# Side-chain swaps in a minibinder against a THAP-type domain

The starting design is a 90-residue helical minibinder modelled against a THAP-type domain-containing protein from Bilateria.

Target sequence: MVKRCAHGVCKSDTRYPERLSGGVVFFPFPKPKTQRERCLQWIKQCGRPHSQLNESNITKHKYVCSKHFMNGKPTPEFPNPVNAVQGPNPAKEKLGGCRKSPKKR

Starting design: SNLRRIIAIIRRMIELLKDASPSKRKRFVKWLERMLEEVGMGGYMFDDEFLMNNPENGLAQISIFFDHASERELKRIRRKARRLFRELQQ

Predicted starting complex, target first:
Amino acid sequence: MVKRCAHGVCKSDTRYPERLSGGVVFFPFPKPKTQRERCLQWIKQCGRPHSQLNESNITKHKYVCSKHFMNGKPTPEFPNPVNAVQGPNPAKEKLGGCRKSPKKR
Amino acid sequence: SNLRRIIAIIRRMIELLKDASPSKRKRFVKWLERMLEEVGMGGYMFDDEFLMNNPENGLAQISIFFDHASERELKRIRRKARRLFRELQQ
């Protein structure tokens, strides 16, 4: 059961509809075992203390709400939430979105 | 559009699944995960309890994940959604 958005100090919470004005949508995390790198990226962007949000406590009950995505949603171009500490950085977020393209390493 | 039709079918599945067995709910989530993998948006941890308890948020979430898919992909997924819905009714 979703309790609160995991991003930074966000107060969005499915139990309190008054906190969801503007049509807030919740997005599940990438799977920590099979999508480890993507999951770690979302954890990093949430900017919470490691003791509060880490690889071992990511479950199907953790979400990041739409407020924290460049276009209000994860897209192929901007799949990760913005950084809670540094804020939006379109060039940096855009590069992260292109990682899934068939690219040379 | 194919996307709107897919979402309409999924809405009907969610309504059916509110009173369905845990096994039918898990089958729906596994199906959803497979469809999203087909369009390059796989790997997210979908939760049947969230979808059943928050249907409008869940439908918006699903619609967003399919938004970039080609019309050809959406046409295939629409056919598979109709098939799953028939199977879940049994």

The binder's loop after helix 2 pairs with the target backbone at F29 and K31, while helix 4 lies across target V25 to P28 and reaches K73 and P74. All structures are computed, and each swap's effect is read from a predicted interface score rather than measured. Each variant is compared with the parent sequence, the best design up to that point.

## D67E

Binder D67, in helix 4, forms a salt bridge with target K73. With glutamate the design is predicted to bind better, and it becomes the parent sequence. E67 keeps the bridge and also rests against K73, plausibly through its extra methylene.

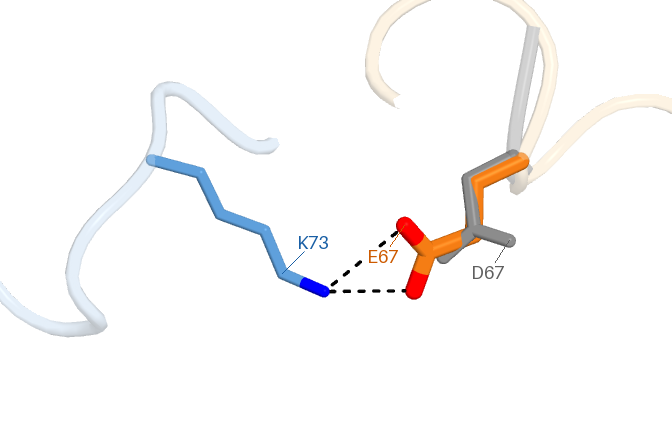
D67E beside target K73, with the old side chain gray, the new one orange and target residues blue. Dashes in these pictures mark polar contacts in a single prediction; only those that persist from model to model count as bonds in the text.

## D47R

The binder's loop residue D47 lies against target K60 and pairs with its charge. Arginine scores far below the parent sequence. The variant cannot be placed reliably, but repulsion between arginine and lysine is a likely contributor.

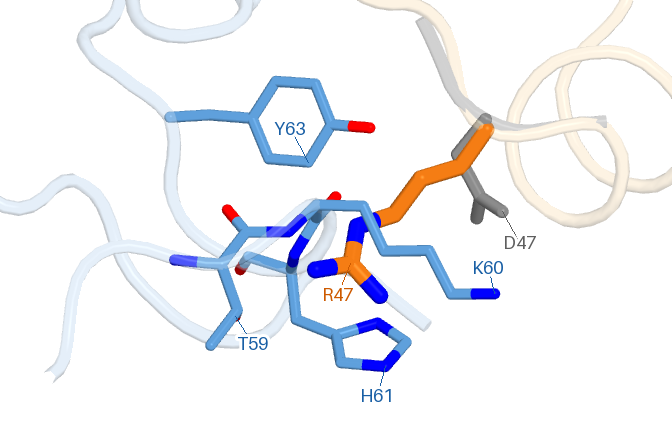
D47R overlaid on the parent pose, near target T59, K60, H61 and Y63.

## I64A

In helix 4, binder I64 touches target F27 and K73. The modelled interface improves with alanine, and the swap is kept. A64 retains both neighbours, while binder M41 gains target P74 and T75 and binder Q61 trades packing against target F26 for P28. The smaller side chain may let its surroundings settle differently.

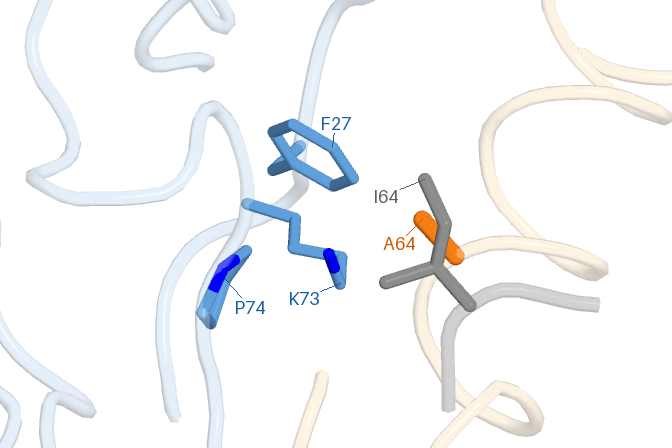
I64A with target F27, K73 and P74.

## F50M

Binder F50, in helix 3, sits against target K3 and Y63. Methionine is predicted to weaken binding. M50 reaches target M1 and K3 but leaves Y63, and binder N57 loses its hydrogen bond to target F26, suggesting that the ring helps position its neighbours in this background.

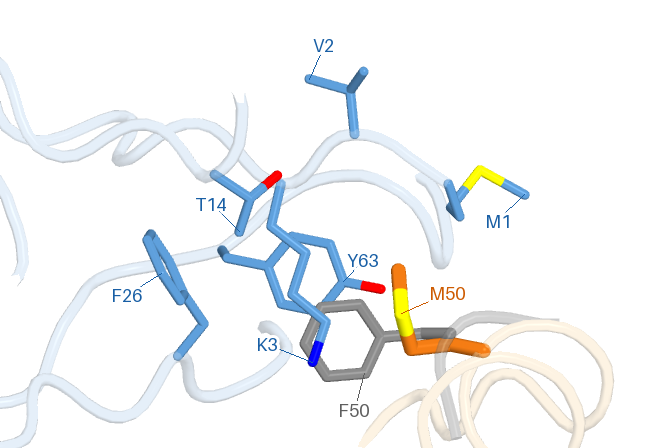
F50M among target M1, V2, K3, T14, F26 and Y63.

## E67D

This swap shortens binder E67, the salt-bridge partner of target K73. The score is essentially unchanged. Aspartate now makes both the bridge and the packing contact, so the extra length appears dispensable once A64 is present.

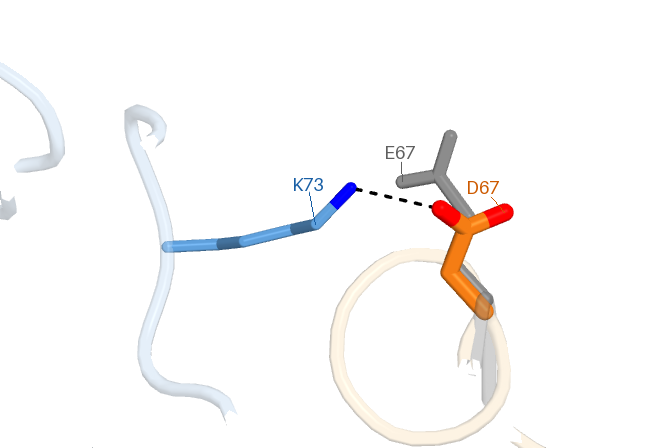
E67D beside target K73.

## E33Y + M41H + F50V + F65M

Binder E33 pairs with target K31, M41 covers target P74 to P76, F50 meets target K3 and Y63, and F65 touches target F27, P28 and P74. With all four replaced, the design is predicted to bind far worse. No dependable pose emerges. Losing two aromatic rings may matter, but no swap can be singled out.

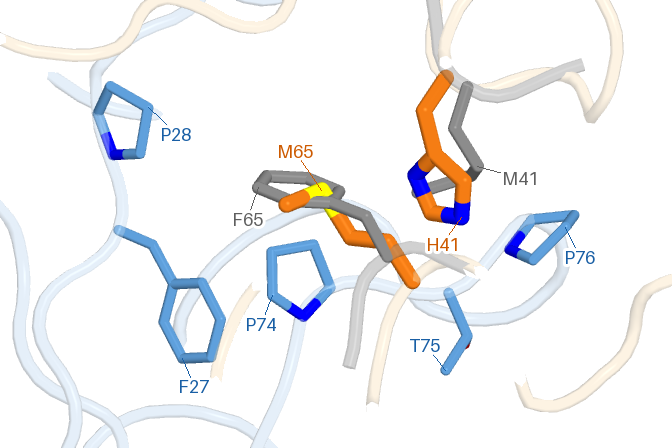
M41H and F65M overlaid on the parent pose, with target F27, P28, P74, T75 and P76.

## E67S

Serine removes the charge with which binder E67 engages target K73. The variant scores level with the parent sequence, which keeps E67. S67 hydrogen-bonds to K73, so a neutral polar partner seems sufficient.

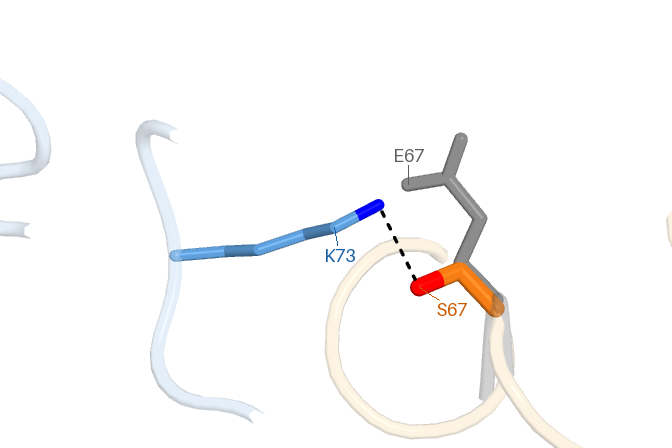
E67S beside target K73.

## Q61N

Binder Q61, in helix 4, hydrogen-bonds to the backbone of target F26 and lies over F27 and P28. Asparagine is inferior by the score. N61 keeps the bond and the F27 contact but loses P28, probably for lack of reach, and binder N57 loses its bond to target V24.

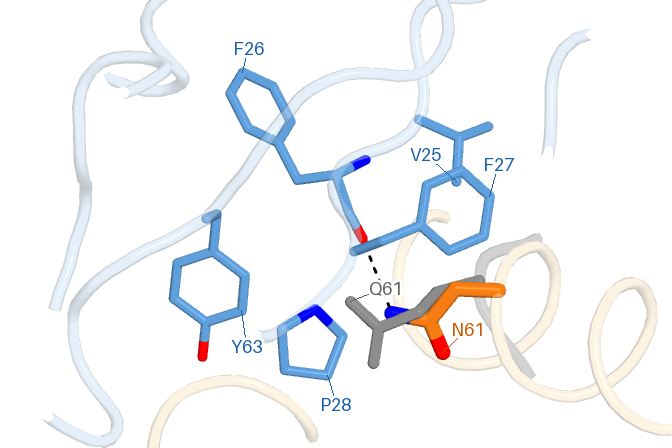
Q61N with target V25, F26, F27, P28 and Y63.

## D47P

Proline replaces binder D47, the acidic partner of target K60. The modelled interface deteriorates sharply, leaving no trustworthy placement. Proline may distort the loop, but the similar result with arginine points to the lost salt bridge as a shared cause.

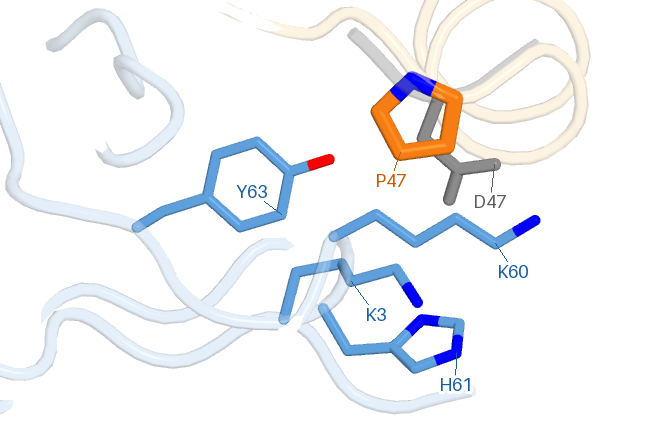
D47P overlaid on the parent pose, near target K3, K60, H61 and Y63.

## G43K

The binder's loop residue G43 makes a backbone-to-backbone hydrogen bond with target K31. Lysine is predicted to weaken binding greatly, and the pose becomes uncertain. The loop may need glycine's small size or unusual backbone angles, and a positive charge beside K31 could add to the cost.

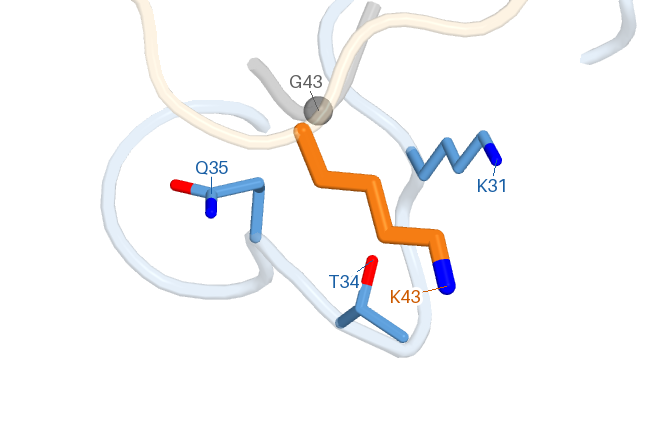
G43K overlaid on the parent pose, near target K31, T34 and Q35.

## N54D

Binder N54, in the loop before helix 4, only grazes target T14. Aspartate scores above the parent sequence and is carried forward. D54 forms a salt bridge with target K3, which binder N57 now touches too. This pairing apparently outweighs binder F50's lost contacts with target K3 and Y63.

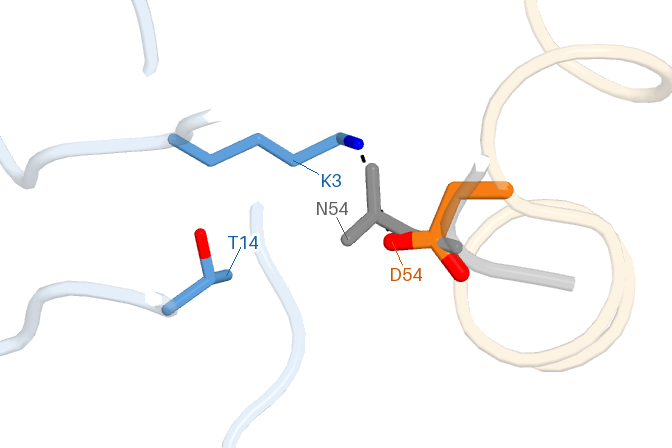
N54D with target K3 and T14.

## E33D

From helix 2, binder E33 forms a salt bridge with target K31. The shorter acid is predicted to bind worse. The bridge survives, so local contacts do not explain the result, although binder N57 loses its hydrogen bond to target F26.

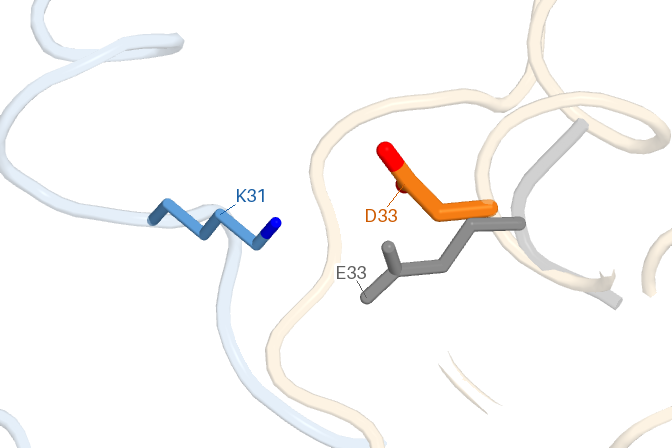
E33D beside target K31.

## A60L + F65M + R72E + E73K

Binder A60 touches target V25, and F65 spans target F27, P28 and P74. Binder R72 and E73, in helix 5, have no consistent target partners. The combination is far inferior by the score. L60 still meets V25 and the helix 5 positions remain unengaged, but M65 retains only F27. Losing the ring's fit against two prolines is a plausible cause, though it is not isolated.

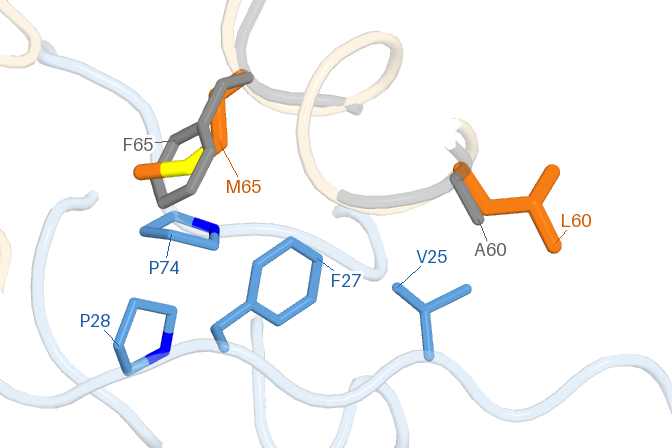
F65M and A60L with target V25, F27, P28 and P74.

## E33D + F50M + N57H + Q61M

In the parent sequence, binder E33 bridges to target K31 and F50 has no stable contact. Binder N57 and Q61 both hydrogen-bond to the backbone of target F26, and N57 also touches target K3. The modelled interface improves, and all four swaps are kept.

H57 preserves the backbone bond while lying against target K3, V25 and F26. M61 exchanges its bond for nonpolar contact with target F27 and P28, M50 reaches target Y63, and D33 only brushes K31. Elsewhere, binder E49 gains a salt bridge with target K60, and binder G42 a hydrogen bond to target Q35. Broader coverage of the target strand may explain the gain, but the credit belongs to the set, which includes two swaps that scored below their parent sequences alone.

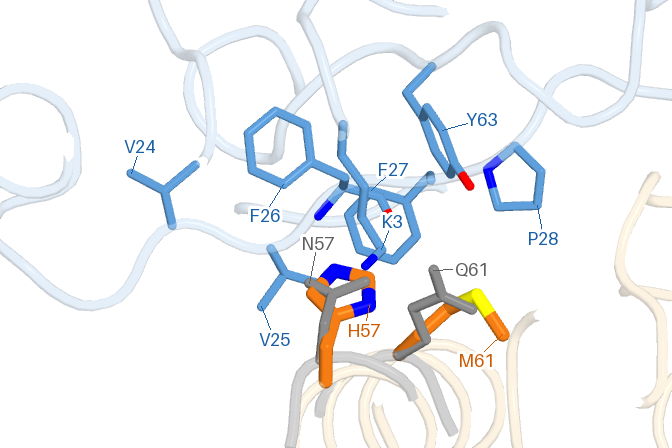
N57H and Q61M with target K3, V24, V25, F26, F27, P28 and Y63.

## F46Y

The binder's loop residue F46 now makes only glancing contact with target P28. Tyrosine leaves predicted binding about the same and is not adopted. Y46 is equally peripheral, so its hydroxyl seems to add little.

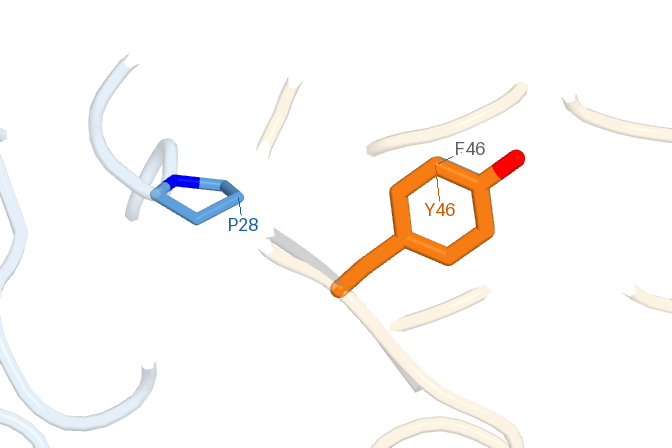
F46Y beside target P28.

## E67D

Binder E67, still paired with target K73, is shortened in the current background. The score hardly moves, and E67 stays. D67 makes the same contacts, again suggesting tolerance of either acid.

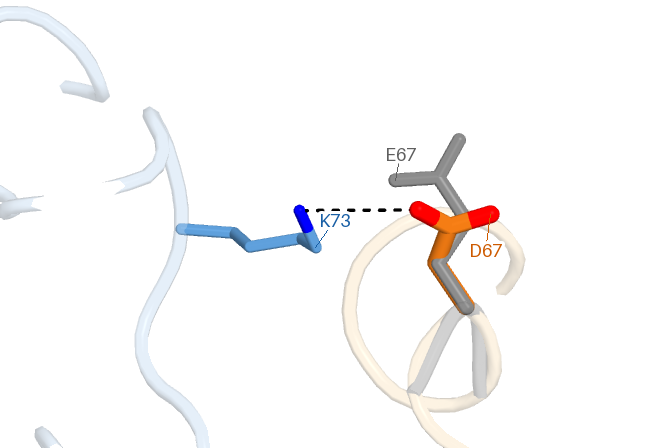
E67D with target K73.

## M45I

Binder M45 pairs its backbone with target F29 and nestles among target K31, P32, T59 and K60. Isoleucine is comparable by the score and is not retained. I45 keeps the backbone bond and touches target F29, P30, K31 and K60, so the exact hydrophobic shape seems secondary.

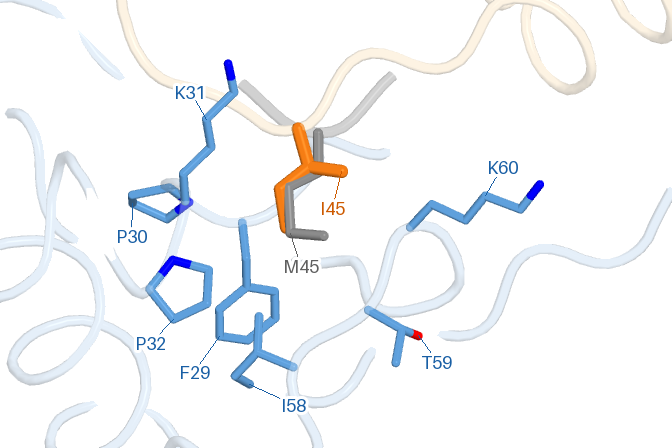
M45I among target F29, P30, K31, P32, I58, T59 and K60.

## M41V

The binder's loop residue M41 lies along target P74, T75 and P76. Valine is predicted to bind about as well, and the parent sequence stands. V41 loses P74, but binder Y44 picks up that contact, perhaps compensating.

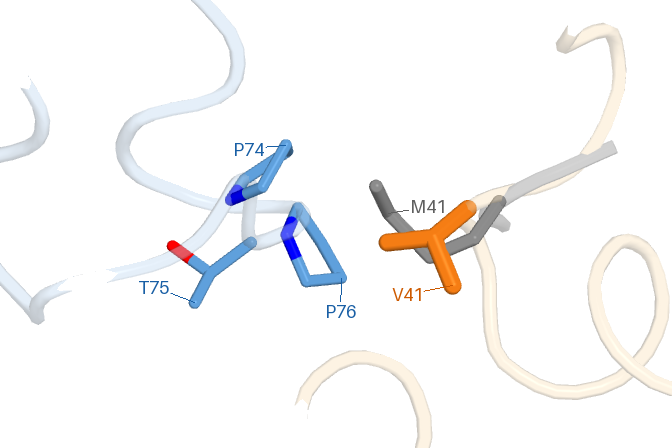
M41V with target P74, T75 and P76.

## D33W + M41N + Y44L + A64E

Binder D33 skims target K31, M41 covers target P74 to P76, and A64 touches target F27 and K73. Binder Y44 fits against target P28, P30 and W42 and hydrogen-bonds to R38. This variant scores far below the parent sequence and has no reliable pose. Leucine cannot supply tyrosine's ring or hydroxyl, and glutamate may crowd position 64, but the effects cannot be separated.

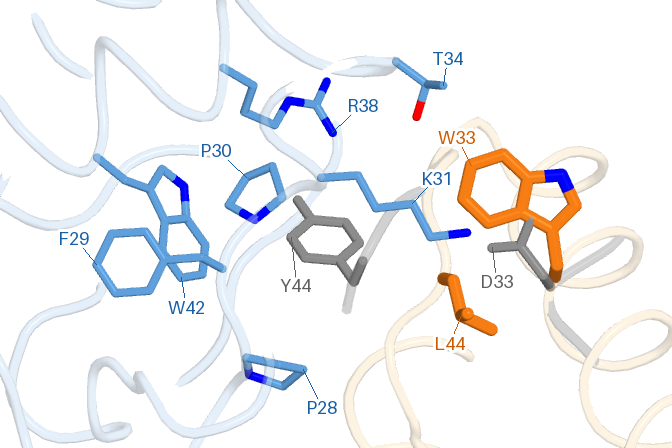
Y44L and D33W overlaid on the parent pose, with target P28, F29, P30, K31, T34, R38 and W42.

## The final design and the target's preferences

The best design carries E33D + F50M + N54D + N57H + Q61M + I64A + D67E. Its interface is confidently modelled, and it is predicted to bind far better than the start.

Final design: SNLRRIIAIIRRMIELLKDASPSKRKRFVKWLDRMLEEVGMGGYMFDDEMLMNDPEHGLAMISAFFEHASERELKRIRRKARRLFRELQQ

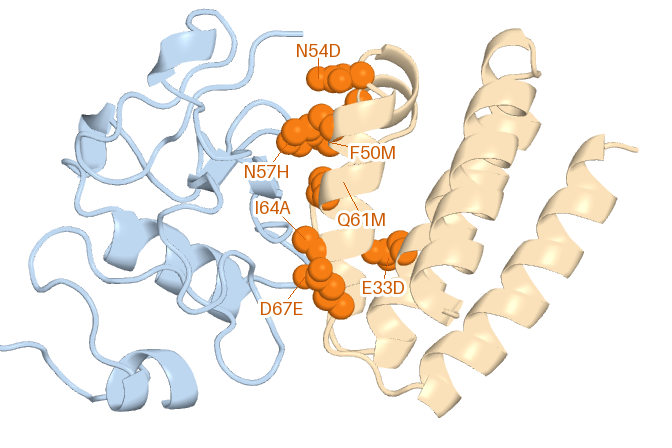
The final complex, with the target pale blue, the binder pale orange and side chains that differ from the start as orange spheres.

The predictions favor a binder loop that pairs with the backbone of target F29 and K31, with glycine at 43, methionine or isoleucine at 45 and probably tyrosine at 44. They also favor acids at binder positions 47 and 54, facing target K60 and K3. Position 67, opposite target K73, accepts either acid or serine once A64 is present.

Along the target strand, the preferred helix 4 has a small residue at 64, a long one at 61 and probably phenylalanine at 65. Binder H57 and M61 are supported only as a set with D33 and M50, while positions 41 and 46 tolerate conservative swaps. The predictions argue against arginine or proline at 47, lysine at 43, shortening position 61, and combinations that strip the aromatic rings from 44 or 65.